Q: The target is the crossover junction endodeoxyribonuclease RuvC from the FCB group, possibly a single domain of it.

Target sequence: MVVLGIDPGGSSTGFALLRSDRGSIDYIRSGAIRQSRNSSFAERLLAIHAGVAAILADGLVDEVAVEDVYQGVNPRTASRIGHVRGVVILAAAEAGVPVAEYPPNEVKSAVVGNGLASKDQVRFMVQRILSIGSRASTFDESDALAVAICHCHRSGTAAAR

Starting minibinder: MSKKKKKLKKLEKKLDFLEFMFQFLNFLMIQVANAEWDLPKAIEKNGDSGSPSDIKFNEFLNFLLLFLTVIKKNVSKEYKKVEKKYKKIKKQ

Co-folded model of the target and the binder:
């Protein structure tokens, strides 16, 4: 199973690809969908849709995992993150790929064992768990990897029966 | 219970055990990585610059993470083997 993890809440939209095989989790690649600094929010959404669609185009991704909006952000930030998440979900639906959503505390708990862990600790844990050294060094990437790891743990053990 | 049903139940119990082993190994890897995360911070808080023993312990933690990774891969291979056998018998 190939999982695409998406972090919608960063300044760039982080993505990560992992292979899950019944609890074995292997790093494939990670990155961010970037746009120019002068891009409008609409142009950002277009870039995100195109970037996710491009990742899904080869038919190799089996499932998409997206981080949910957490409590405590202001309403404008929550709305903008919601629009990004909506675009990601749409791109997955167009490709026929199922989407799972995870609250931030569940993602952090799956990776660190602490739902309140810092971004630095999440990045450290992701890099060690996946044995990838210093790869995926941006928070956009490590947060996306954390979402994908969370999904691999929650889904990969239930499918055998 | 039929002979087929008994075989399938035995294989289901083995799959459940291997799934538990994955959860346990994932938990251990998280604990070891957290210990590796905490070690430099504990040394810094106590005013130490890191002794040779602390360096060797950090190297041991990294080795332990690699060792647990190998064990997880072996458990994954066994799970696939048992799952294939389960599906073959269920299909009969």

A: All structures and binding effects discussed here are predicted by computation, and none is measured.

Q: What does F to V at binder position 22 do?

A: The mutant ranks higher and becomes the best design so far. In the binder's first helix, F22 lies against the target's loop residues R22 and G23, whereas V22 touches only G23. The binder's S76 gains a hydrogen bond to the target's R22 backbone, and its L15 meets the target's R161. A smaller side chain may let the loop settle closer to the binder.

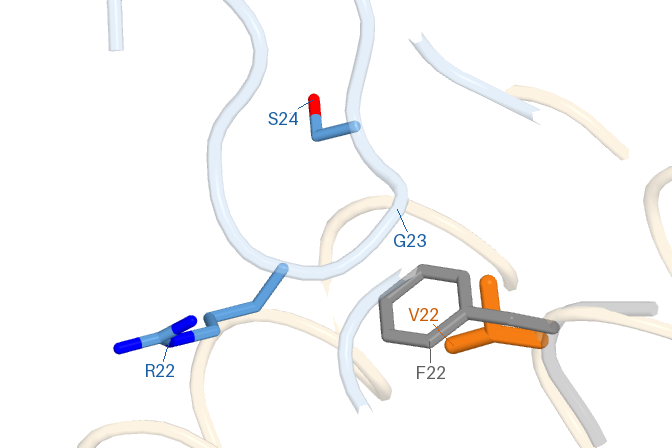
F to V at binder position 22 beside target R22, G23 and S24, with the old side chain gray, the new one orange and target residues blue. Only one of the repeated predictions is pictured each time, with dashes for its possible hydrogen bonds; the description keeps to bonds found in a majority of the models.

Q: And S to D at position 76, in the second helix?

A: This is expected to hurt, so serine stays. S76 rests on the target's R22 and hydrogen-bonds to the backbone of R22 and S24. Aspartate trades these for a bond to the G23 backbone and sits against the target's D21, where the like charges probably repel.

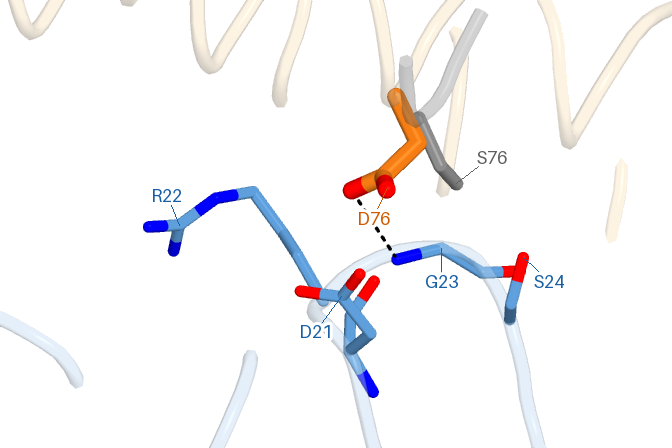
S to D at position 76, with target D21, R22, G23 and S24.

Q: What about E to Q at position 19 together with Y to W at position 79?

A: The modelled interaction gets stronger, and both substitutions are carried forward. Q19 gives up glutamate's salt bridge to the target's R161 but still touches T157, now hydrogen-bonding to its backbone. W79 keeps tyrosine's contact with the target's R22, and its larger ring also reaches A160. That reach may help, though neither substitution can be credited alone.

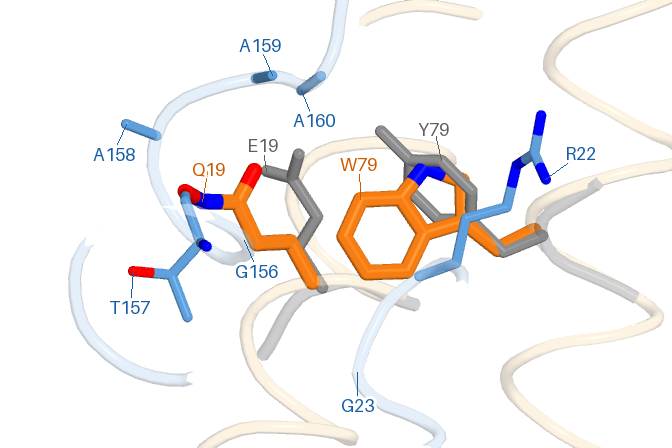
E to Q at position 19 and Y to W at position 79, with target R22, G23 and G156 through A160.

Q: How does N to D at position 62 fare?

A: It ranks about level with the best design so far and is not kept. N62, in the second helix, has no lasting contact with the target, while D62 forms a salt bridge to the target's R128. The attraction may only repay the cost of pulling the charges away from water.

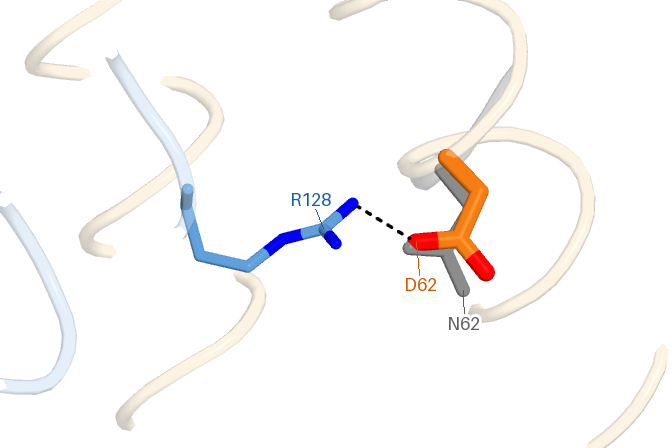
N to D at position 62, with target R128.

Q: What happens with E to K at position 83?

A: The mutant is predicted to bind worse, so glutamate remains. E83 pairs with the target's R22, but lysine carries the same charge as arginine and finds no stable partner. The binder's S76 and K80 also stop packing against R22, suggesting that the salt bridge holds this arginine along the second helix.

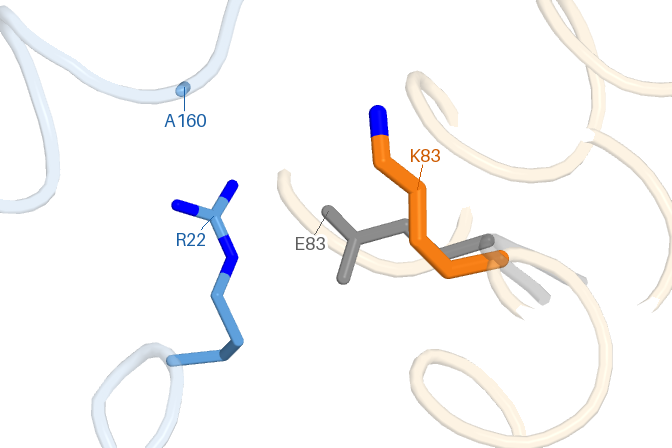
E to K at position 83, with target R22 and A160.

Q: And M to Q at position 29?

A: The ranking hardly moves, and methionine stays. Both side chains only graze the target's I129, so there is probably little hydrophobic contact to lose. The binder's I30 picks up the target's V111 without evident benefit.

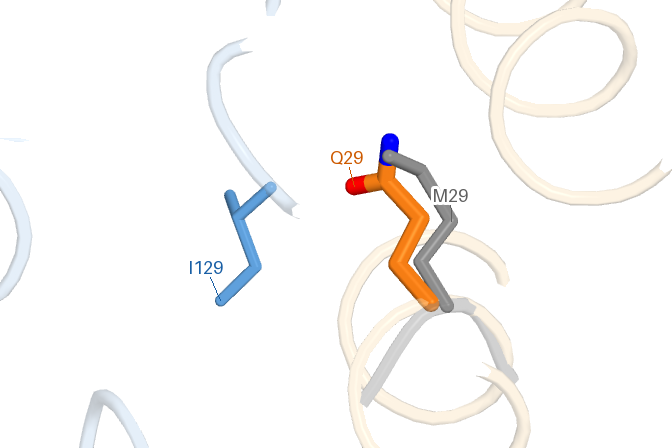
M to Q at position 29, with target I129.

Q: What about Q to W at position 23 with N to P at position 26?

A: This mutant ranks far lower, and both substitutions are dropped. Q23 brushes the target's T157, whereas W23 has no consistent contact. N26 lightly touches the target's G23 and H153, and P26 only H153. Such small changes hardly explain the fall. Proline lacks the backbone NH that a helix needs and may distort the first helix, but the tryptophan could share the blame.

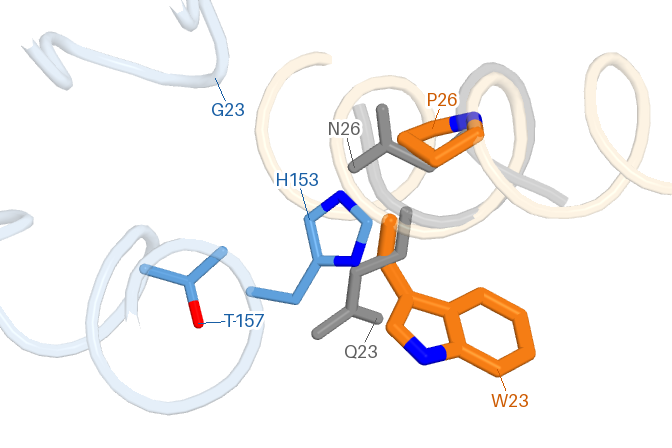
Q to W at position 23 and N to P at position 26, with target G23, H153 and T157.

Q: What does P to M at position 40 do?

A: It is expected to help, and the mutant becomes the best design so far. P40 makes no sustained contact, while M40 reaches from the first helix to the target's F124. Covering that aromatic ring plausibly helps, as may removing a proline from the helix. The binder's Q19 loses its hydrogen bond to the target's T157, yet the mutant still comes out ahead.

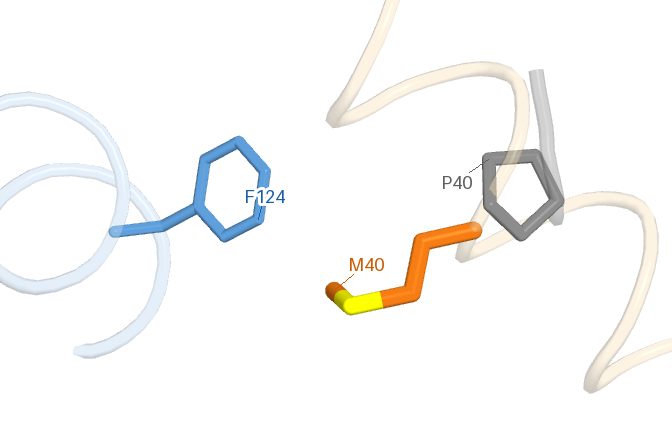
P to M at position 40, with target F124.

Q: And N to Q at position 34?

A: The modelled interaction gets weaker, so asparagine is retained. N34 hydrogen-bonds to the target's Q121 and V112 backbone while lying against M125. Glutamine keeps only the Q121 bond, and the binder's I30 also loses M125, though new contacts appear elsewhere. The same amide on a longer side chain seems to fit this spot less well.

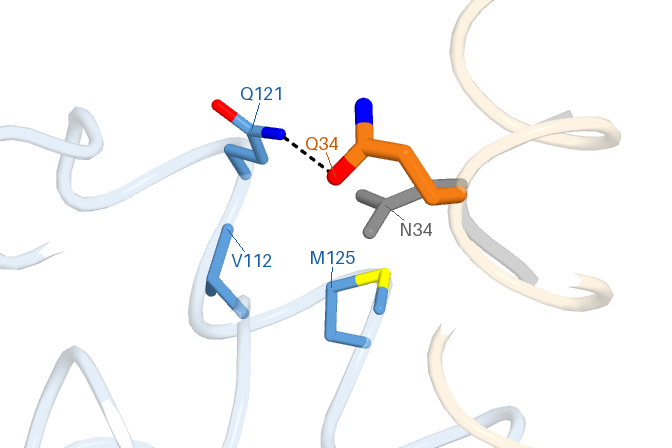
N to Q at position 34, with target V112, Q121 and M125.

Q: How does W to L at position 79 compare?

A: Leucine ranks lower, and tryptophan stays. W79 spans the target's R22 and A160, while L79 touches only R22. This suggests that a broad ring is useful for linking the loop to the target's last helix, although it does not settle how tryptophan compares with the original tyrosine.

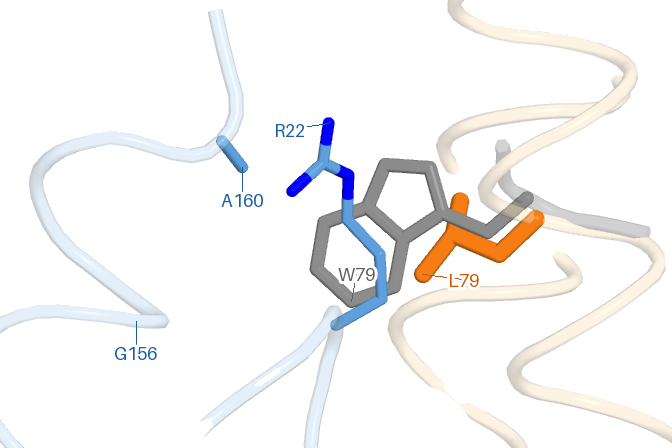
W to L at position 79, with target R22, G156 and A160.

Q: What about W to I at position 37?

A: The mutant is predicted to bind far worse and is set aside. W37, in the first helix, lies across D120, Q121 and F124 on a target helix. With isoleucine, the binder cannot be placed reliably, so no new contacts can be described. The large, flat indole probably serves as an anchor that a short branched side chain cannot replace.

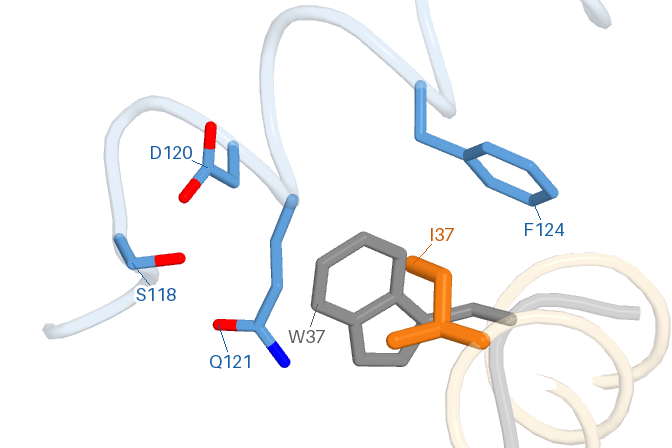
W to I at position 37, with target S118, D120, Q121 and F124.

Q: And K to A at position 13?

A: The predicted binding is essentially unchanged, and lysine stays. Neither residue makes steady contact with the target, which probably explains why removing the charge matters so little.

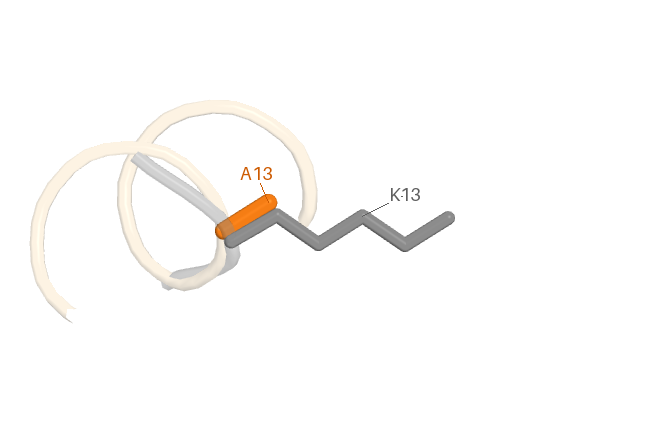
K to A at position 13, with no target residue close enough to be drawn.

Q: What happens with M to L at position 40?

A: The two rank about equally, so methionine is kept. Leucine sits against the target's F124 as methionine does. Either hydrophobic side chain appears able to cover the ring, and both suit a helix.

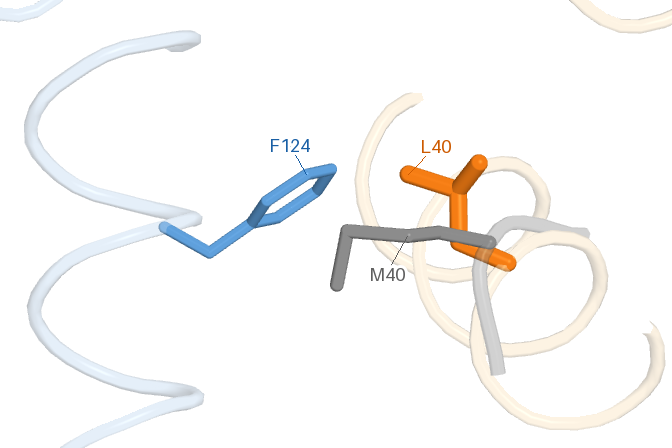
M to L at position 40, with target F124.

Q: And E to V at position 36?

A: This substitution is expected to hurt and is not adopted. E36 both leans on the target's F124 and forms a salt bridge with R128. Valine keeps the F124 contact but loses the charge pairing, and a new hydrogen bond from the binder's N62 to R128 apparently does not compensate. Valine's lower preference for helices may also contribute.

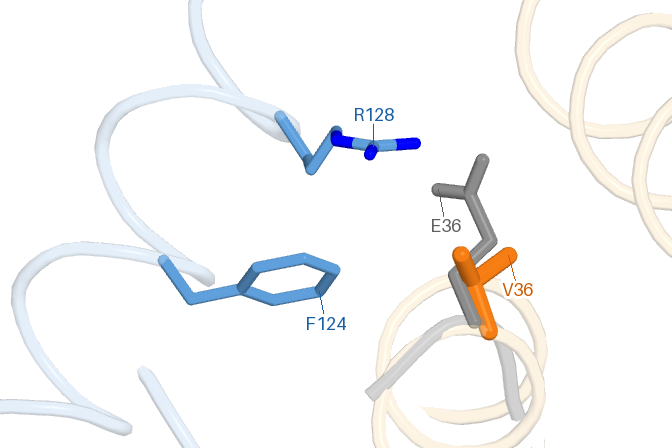
E to V at position 36, with target F124 and R128.

Q: What does Q to R at position 19 do?

A: It leaves the ranking about where it is, and glutamine stays. In the best design so far, Q19 only skims the target's T157 and A160, and arginine does the same. The added positive charge finds no partner, which may be why it gains nothing.

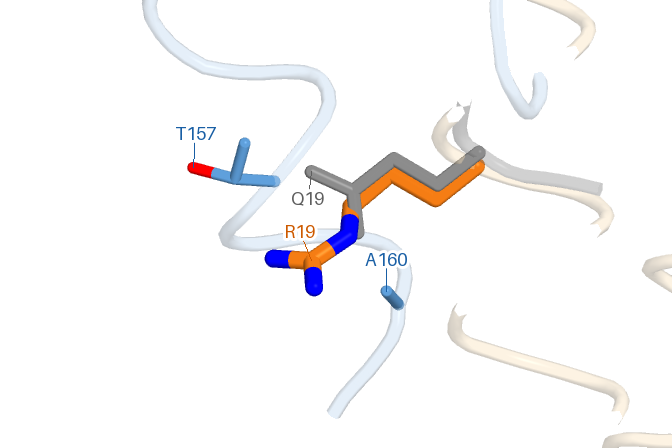
Q to R at position 19, with target T157 and A160.

Q: And M to F at position 29?

A: The modelled interaction is about as strong as before, so methionine remains. Where M29 grazes the target's I129, F29 presses against both I129 and R128. However, the binder's L65 loses its contact with R128, and its S76 stops packing on the target's R22. The gains and losses may cancel, and with glutamine also neutral, this position looks tolerant.

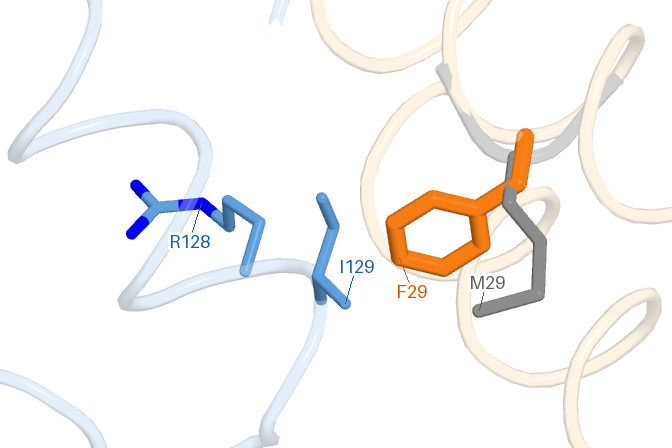
M to F at position 29, with target R128 and I129.

Q: Which design is best overall?

A: The one carrying F to V at position 22, E to Q at position 19, Y to W at position 79 and P to M at position 40. It ranks far higher than the start, and its interface is predicted with confidence.

Final sequence: MSKKKKKLKKLEKKLDFLQFMVQFLNFLMIQVANAEWDLMKAIEKNGDSGSPSDIKFNEFLNFLLLFLTVIKKNVSKEWKKVEKKYKKIKKQ

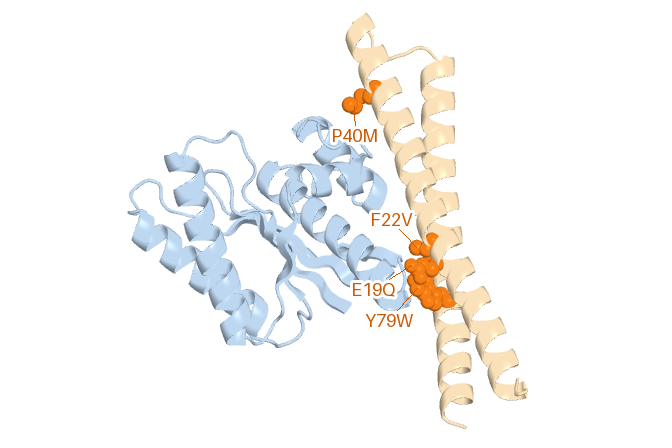
The whole final complex, with the target pale blue, the binder pale orange and the side chains that differ from the start as orange spheres.

Q: What does this target want from a binder?

A: Against the target helix running from D120 to I129, the predictions favor a large aromatic side chain at binder position 37, a short amide at 34 that reaches Q121 and the V112 backbone, and glutamate at 36 to pair with R128. Methionine or leucine at 40 covers F124. The binder's I30, A33 and L65 also pack on this helix, though no mutant tests them.

Around the target's R22 and G23 loop, the predictions favor valine over phenylalanine at binder position 22, a small neutral hydrogen-bonding residue at 76, a broad ring at 79 and a negative charge at 83. Binder positions 13, 19, 29 and 62 appear tolerant of the single substitutions tried.

They disfavor shrinking W37 or W79, lengthening N34, removing the charge of E36, and placing like charges beside the target's D21 or R22. Proline at 26 combined with tryptophan at 23 is also best avoided. An added contact does not by itself strengthen predicted binding, as aspartate at 62 and phenylalanine at 29 show.